# Varying a nanobody against a MarR family regulator

The starting nanobody sat across a loop and a neighbouring helical surface of its target, a MarR family transcriptional regulator from Bacillota.

Target sequence: MMNLNDERKNRISYSLLTVIYKFSENDKQTRYYGTDTPLFSSEIHMIRAIKEEEGIHITGLANKLGVTKGAVSQIVNKLDKKGFIIKETDLNNKSKLTIKLTPKGEIADANHVKLHKKFDALINNILKEASNEEIKFLKNFLDKVKDEIEDFEEKLTE

Starting nanobody: EVQLVESGGGVVQPGGSLRLSCAASGFSISTAHLYWYRQAAGIERELIASIYTDGKIYYVDSVKGRFTISRDNSENTMYLQMNSLRAEDTGLYYCTAVDPETAIISFGGEGVYWGQGTLVTVSS

Structure prediction before any mutation:
Amino acid sequence: MMNLNDERKNRISYSLLTVIYKFSENDKQTRYYGTDTPLFSSEIHMIRAIKEEEGIHITGLANKLGVTKGAVSQIVNKLDKKGFIIKETDLNNKSKLTIKLTPKGEIADANHVKLHKKFDALINNILKEASNEEIKFLKNFLDKVKDEIEDFEEKLTE
Amino acid sequence: EVQLVESGGGVVQPGGSLRLSCAASGFSISTAHLYWYRQAAGIERELIASIYTDGKIYYVDSVKGRFTISRDNSENTMYLQMNSLRAEDTGLYYCTAVDPETAIISFGGEGVYWGQGTLVTVSS
Repeated sequence: MMNLNDERKNRISYSLLTVIYKFSENDKQTRYYGTDTPLFSSEIHMIRAIKEEEGIHITGLANKLGVTKGAVSQIVNKLDKKGFIIKETDLNNKSKLTIKLTPKGEIADANHVKLHKKFDALINNILKEASNEEIKFLKNFLDKVKDEIEDFEEKLTE
Repeated sequence: EVQLVESGGGVVQPGGSLRLSCAASGFSISTAHLYWYRQAAGIERELIASIYTDGKIYYVDSVKGRFTISRDNSENTMYLQMNSLRAEDTGLYYCTAVDPETAIISFGGEGVYWGQGTLVTVSS
């Protein structure tokens, strides 16, 4: 039988899964990000990746995001139709297309970053009375959980 | 109540001109991002021009040099001047207005407003 501290640690895992579930529910919905067109989470993350390296090719996006070129192409085509990106012929390799954001894409990216800043402020306020050691422990715990889940998932998909 | 009402559509020959208006009520266009879309039969709406709260303007390549977007804050109206019209410009033209702050967190289109559209027919 686990002692009281072990029972509290088991409740921490349930609390963590509950937080993950709430974010996962929100992630299945679209947001407008200050534009007139709703975007899925995959679409706004693609916009972020393009903003980080304007002029990137489909292959570069696939490598950056760790997904197939087909998956990137699907999302890029949706973003193009929605008016968030421009595809241009690469001046140095006319068989390849480079990708840049439109002004609407820039607005969506900037507002996505703004929402991240609001989330950071929320977390900082929750932790405002925590010691540096408590914060360091918490970050290390979350990093370890992330690493353990990634290893587990990789083994299941092989 | 927020409303956008497009006007100025009609029938015109190739090479002709039309000026579309998008009259806004219930909010100030100076605080909104403003867009023109067109929709040809059987095709999804496409963005063609935009003007932002900071005055930045964007055109898609197919209309650049032929179309001019503008706004008049005193009349609370956005315009689209369409010159050198072509048959492929035929379609239903919509304006939209976006309240940038409300639309940041919008899931169901809060802060996003559409007009009813005005028909432009370019035919010989």

CDR3 followed the target loop from Q29 to D36, with binder A103 and S106 pairing with it through main-chain hydrogen bonds. Binder Y35, Y37, T96, V98 and V112 gathered around target D36. On the helical side, binder H33 and Y52 lay against target I107, and binder Y58 covered target T102 and P103.

Every structure here, like every gain, loss or tie, was computed rather than measured. Each step mutated the template, meaning the best design up to that point.

## Step 1: H33R

With H33R, the nanobody was predicted to bind far less strongly. The CDR1 histidine had rested on target I107, and the mutant could not be placed reliably on the target. A long, charged arginine may be a poor partner for that hydrophobic side chain. The template kept H33.

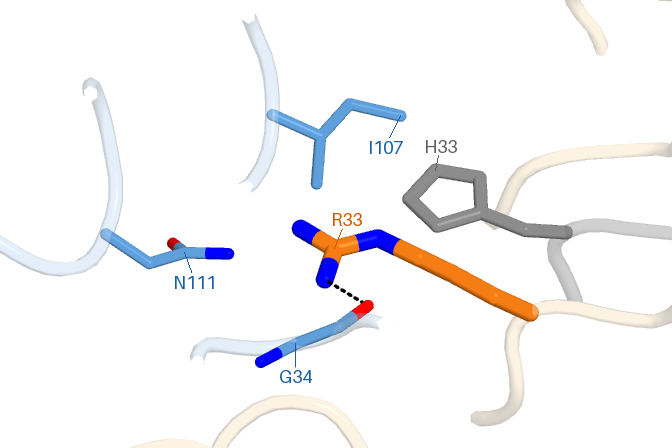
Binder H33R near target G34, I107 and N111, with the old side chain in gray, the new one in orange and target residues in blue. Each close-up shows one of several predicted models, with close polar atoms joined by dashes; the description keeps to bonds found in a majority of the models.

## Step 2: A103W

The computed verdict on A103W was much weaker binding. In CDR3, the alanine had nestled against target G34 and hydrogen bonded to the backbone of target Y33 and G34. No dependable complex emerged with tryptophan, whose bulk probably kept the two backbones apart. The mutation was dropped.

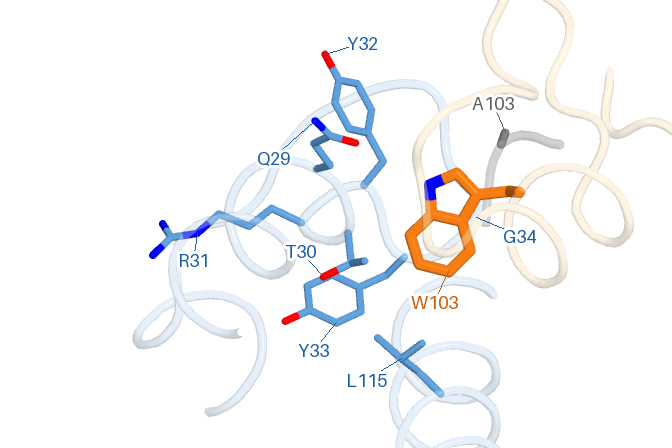
Binder A103W beside the target loop from Q29 to G34 and target L115.

## Step 3: Y52E/V98R

Y52E/V98R seemed to hurt predicted binding badly. In CDR2, Y52 had covered target P103 and I107 and hydrogen bonded to the backbone of target K104, while V98 in CDR3 had touched target T35 and D36. The mutant's position was uncertain. Burying a charge at either site could be costly, but the two effects could not be separated. Neither mutation was kept.

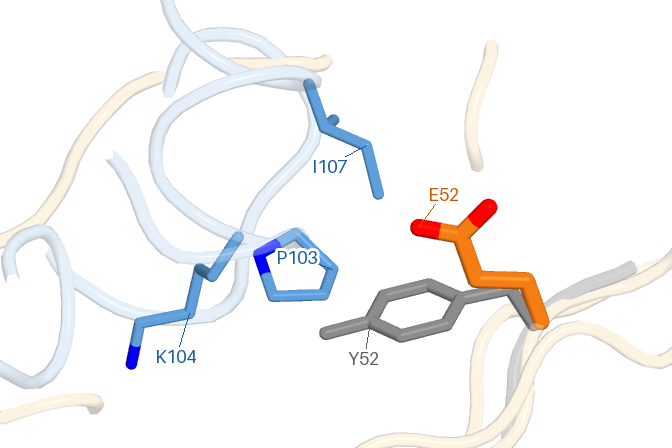
Binder Y52E, overlaid on the template's pose, with target P103, K104 and I107.

## Step 4: A103R

Placed in the template, A103R shifted modelled binding unfavorably. The alanine's close fit at target G34 gave way to a complex with no trustworthy arrangement. The loss was smaller than with tryptophan, perhaps because arginine can bend away, but both results suggested limited room. Alanine stayed.

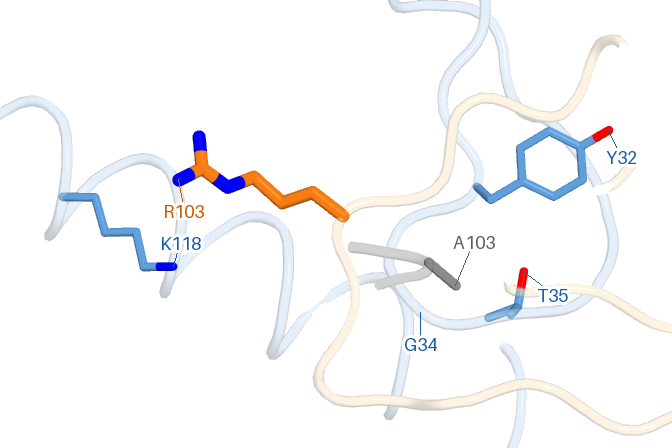
Binder A103R, overlaid on the template's pose, with target Y32, G34, T35 and K118.

## Step 5: H33S

H33S was flagged with a steep fall in expected affinity. Serine removed the ring that had leaned on target I107, and no convincing binding mode remained. Since both a longer and a shorter residue fared poorly, the shape of histidine probably mattered. The template was unchanged.

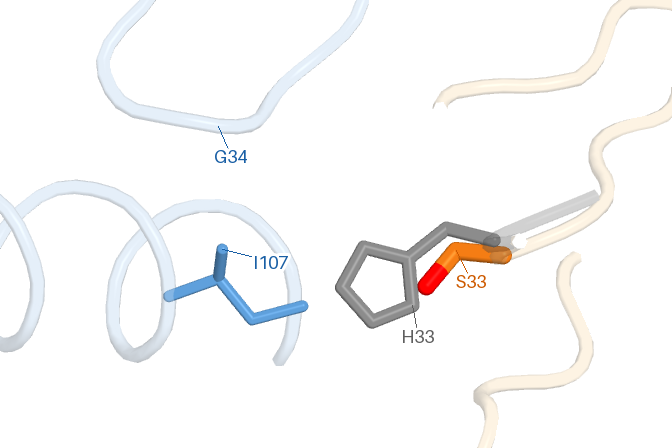
Binder H33S, overlaid on the template's pose, with target G34 and I107.

## Step 6: Y58W/I105F

Given Y58W/I105F, the nanobody was expected to bind more strongly. W58 in CDR2 lay on target T102 and P103, as the tyrosine had. In CDR3, I105 had only grazed target R31 and L115, whereas F105 settled against target L115 and K118. Binder A103 lost its main-chain bond to target Y33.

Broad aromatic faces suit proline, leucine and the hydrocarbon stem of lysine, so either mutation could have contributed. The double mutant became the template.

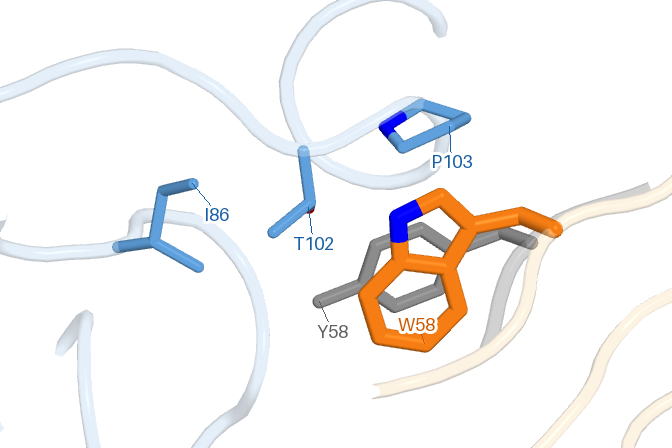
Binder Y58W with target I86, T102 and P103.

## Step 7: H33M/I104T

For H33M/I104T, the verdict was a large predicted loss. Binder H33 had contacted target I107, and I104 in CDR3 had contacted target N111, but the mutant found no reliable placement. The earlier results at position 33 made methionine a plausible cause, although threonine could have added to the loss. Both were discarded.

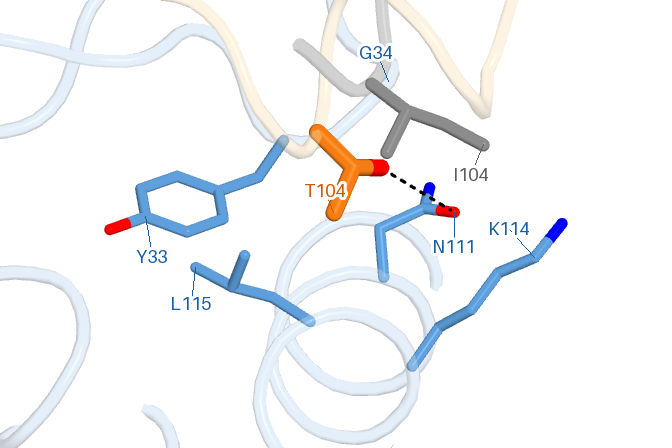
Binder I104T among target Y33, G34, N111, K114 and L115.

## Step 8: S106E/G109V

The CDR3 pair S106E/G109V appeared to harm computed binding. V109 pressed against target Y32, which the glycine had scarcely reached. However, E106 gave up the serine's packing and main-chain bond with that tyrosine and only brushed target R31. Binder A103 also lost its bond to target G34. The added packing apparently could not repay the disturbed backbone pairing, and the pair was left behind.

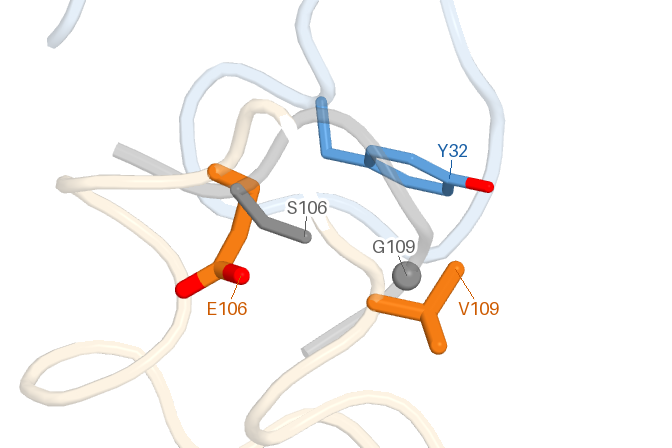
Binder S106E/G109V around target Y32.

## Step 9: F105L

Introduced into the template, F105L left predicted binding about where it was. Leucine held on to target L115 but no longer covered target K118, while binder A103 regained its main-chain bond to target Y33. These changes may have offset each other. The template retained F105.

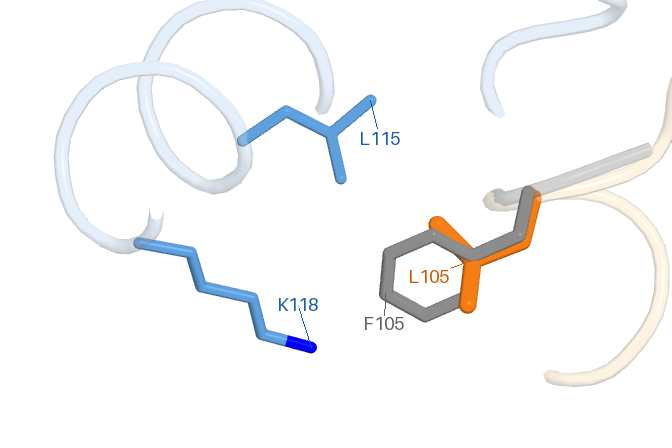
Binder F105L with target L115 and K118.

## Step 10: I104A

I104A registered a rise in predicted affinity. The isoleucine had rested against target N111, whereas alanine made only glancing contact with target Y33, G34 and N111. The contacts did not explain the gain, though a smaller side chain might have eased crowding in CDR3. A104 joined the template.

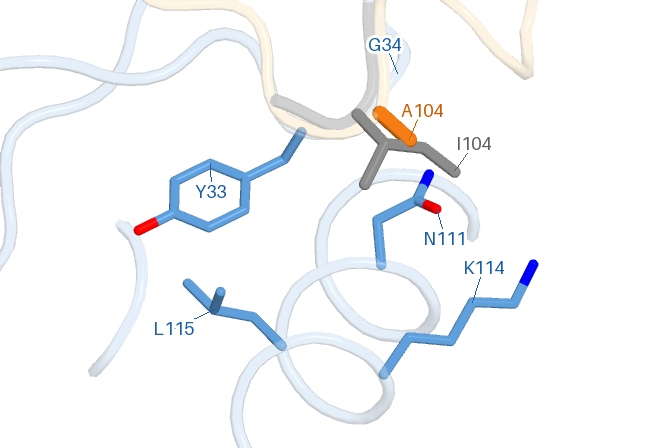
Binder I104A among target Y33, G34, N111, K114 and L115.

## Step 11: F107T

Once mutated by F107T, the nanobody was predicted to bind more tightly. The CDR3 phenylalanine had spanned target Q29 and R31. Threonine kept only the R31 contact, and a hydrogen bond appeared between the backbone of binder F105 and target R31. The compact, polar residue may have let CDR3 seat more closely. T107 was carried forward.

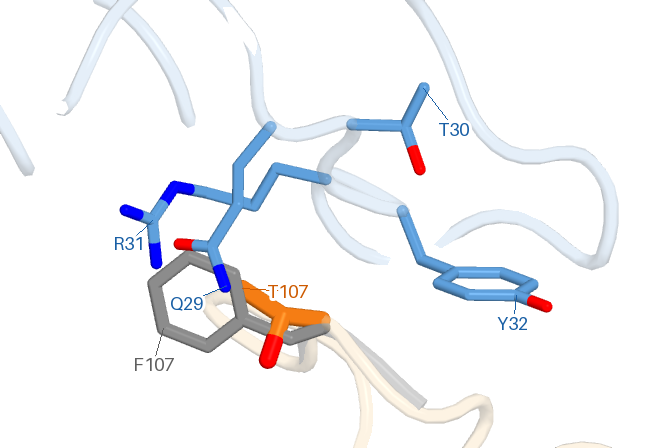
Binder F107T beside target Q29, T30, R31 and Y32.

## Step 12: H33Y/A103G

The modelled verdict on H33Y/A103G was sharply worsened binding. Binder H33 had met target I107, and binder A103 had touched and bonded to target G34. The mutant had no well-defined position on the target. Tyrosine may have been too large, or glycine may have loosened the loop. Neither entered the template.

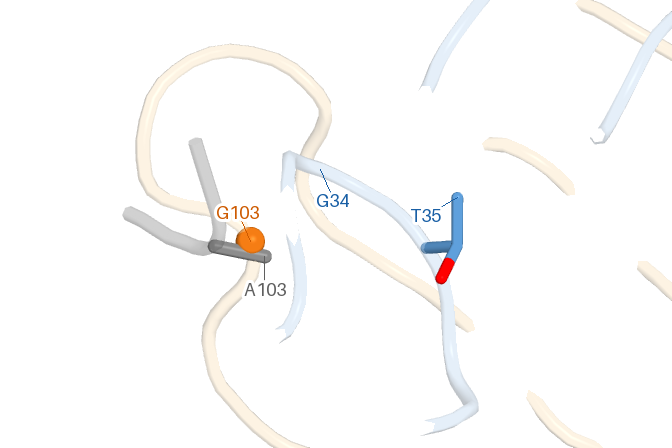
Binder A103G, overlaid on the template's pose, with target G34 and T35.

## Step 13: Y52Q/A104G

Y52Q/A104G looked detrimental to predicted binding. Glutamine still reached target I107 but lost the tyrosine's contact with target P103 and its bond to the backbone of target K104. G104 formed a main-chain bond to target G34, which alanine had only skimmed, and binder T107 gained contact with target Q29. Losing the aromatic ring, or adding glycine's flexibility, may have outweighed those gains. The template stood.

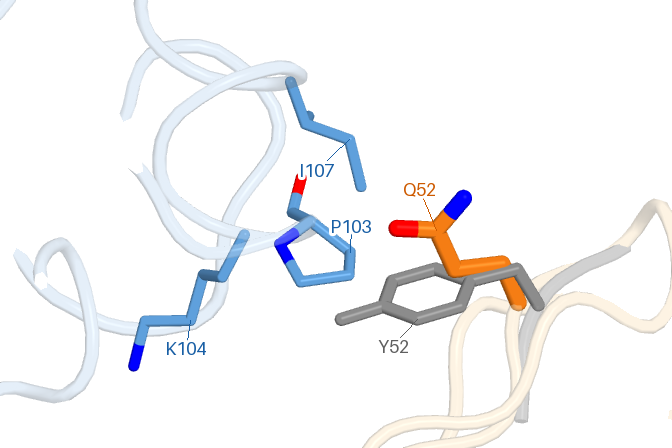
Binder Y52Q with target P103, K104 and I107.

## Step 14: Y35D/T107Y

Y35D/T107Y was marked far down in computed affinity. Y35 in CDR1 had lain against target D36 and K104, and binder T107 against target R31. No credible complex was obtained for the mutant. The new aspartate might have been repelled by target D36, while tyrosine restored bulk at a position where threonine had outranked phenylalanine. Both were set aside.

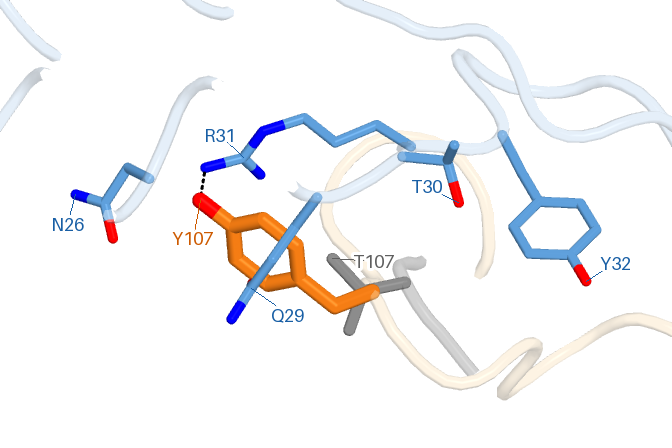
Binder T107Y near target N26, Q29, T30, R31 and Y32.

## Step 15: V98L

With V98L, the nanobody was expected to bind less strongly. Leucine touched target T35 and D36 just as valine had, but the backbone of binder F105 lost its bond to target R31. The longer side chain may have nudged CDR3 out of position. Valine was retained.

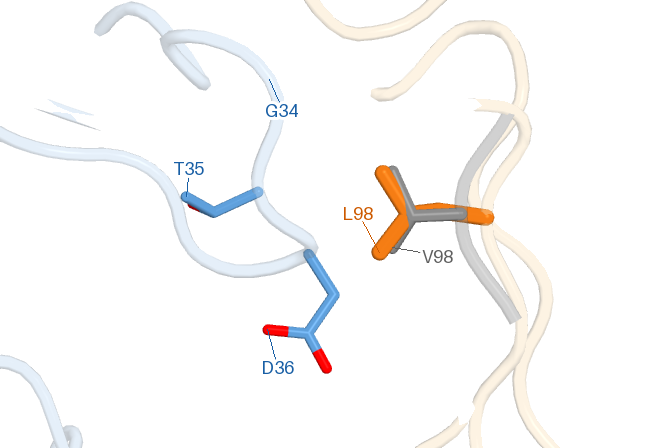
Binder V98L with target G34, T35 and D36.

## The resulting design: Y58W/I104A/I105F/F107T

The best design overall was the template from step 11. Its predicted binding ranked far above that of the start, and its interface was modelled with moderate confidence.

Final nanobody: EVQLVESGGGVVQPGGSLRLSCAASGFSISTAHLYWYRQAAGIERELIASIYTDGKIWYVDSVKGRFTISRDNSENTMYLQMNSLRAEDTGLYYCTAVDPETAAFSTGGEGVYWGQGTLVTVSS

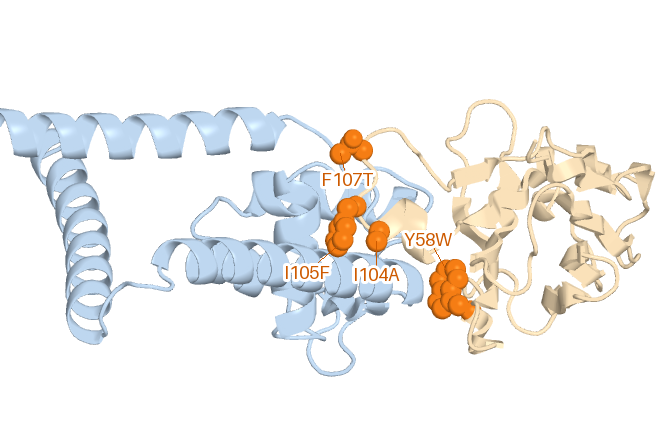
The whole final complex, with the target in pale blue, the binder in pale orange and the Y58W/I104A/I105F/F107T side chains as orange spheres.

## What this target wants from a binder

The predictions favored a CDR3 whose backbone lay close to the target loop, with binder A103, F105 and S106 hydrogen bonding to target G34, R31 and Y32, respectively. Compact side chains suited this stretch of the binder: valine at 98, alanine at 103 and 104, serine at 106 and threonine at 107. Position 105 took a larger hydrophobic residue against target L115, with phenylalanine and leucine about equal.

Elsewhere, the favored designs presented rings: binder H33 on target I107, binder Y52 across target P103 and I107, and binder W58 over target T102 and P103, although W58 was only introduced together with F105. Binder Y35 and Y37 met target D36 and K104, and binder T96 also bonded to D36, but Y37 and T96 were never varied.

The predictions argued against replacing binder H33 or enlarging A103 or V98. On the weaker evidence of paired mutations, they also disfavored giving up Y52 or placing acidic residues at binder positions 35 and 106.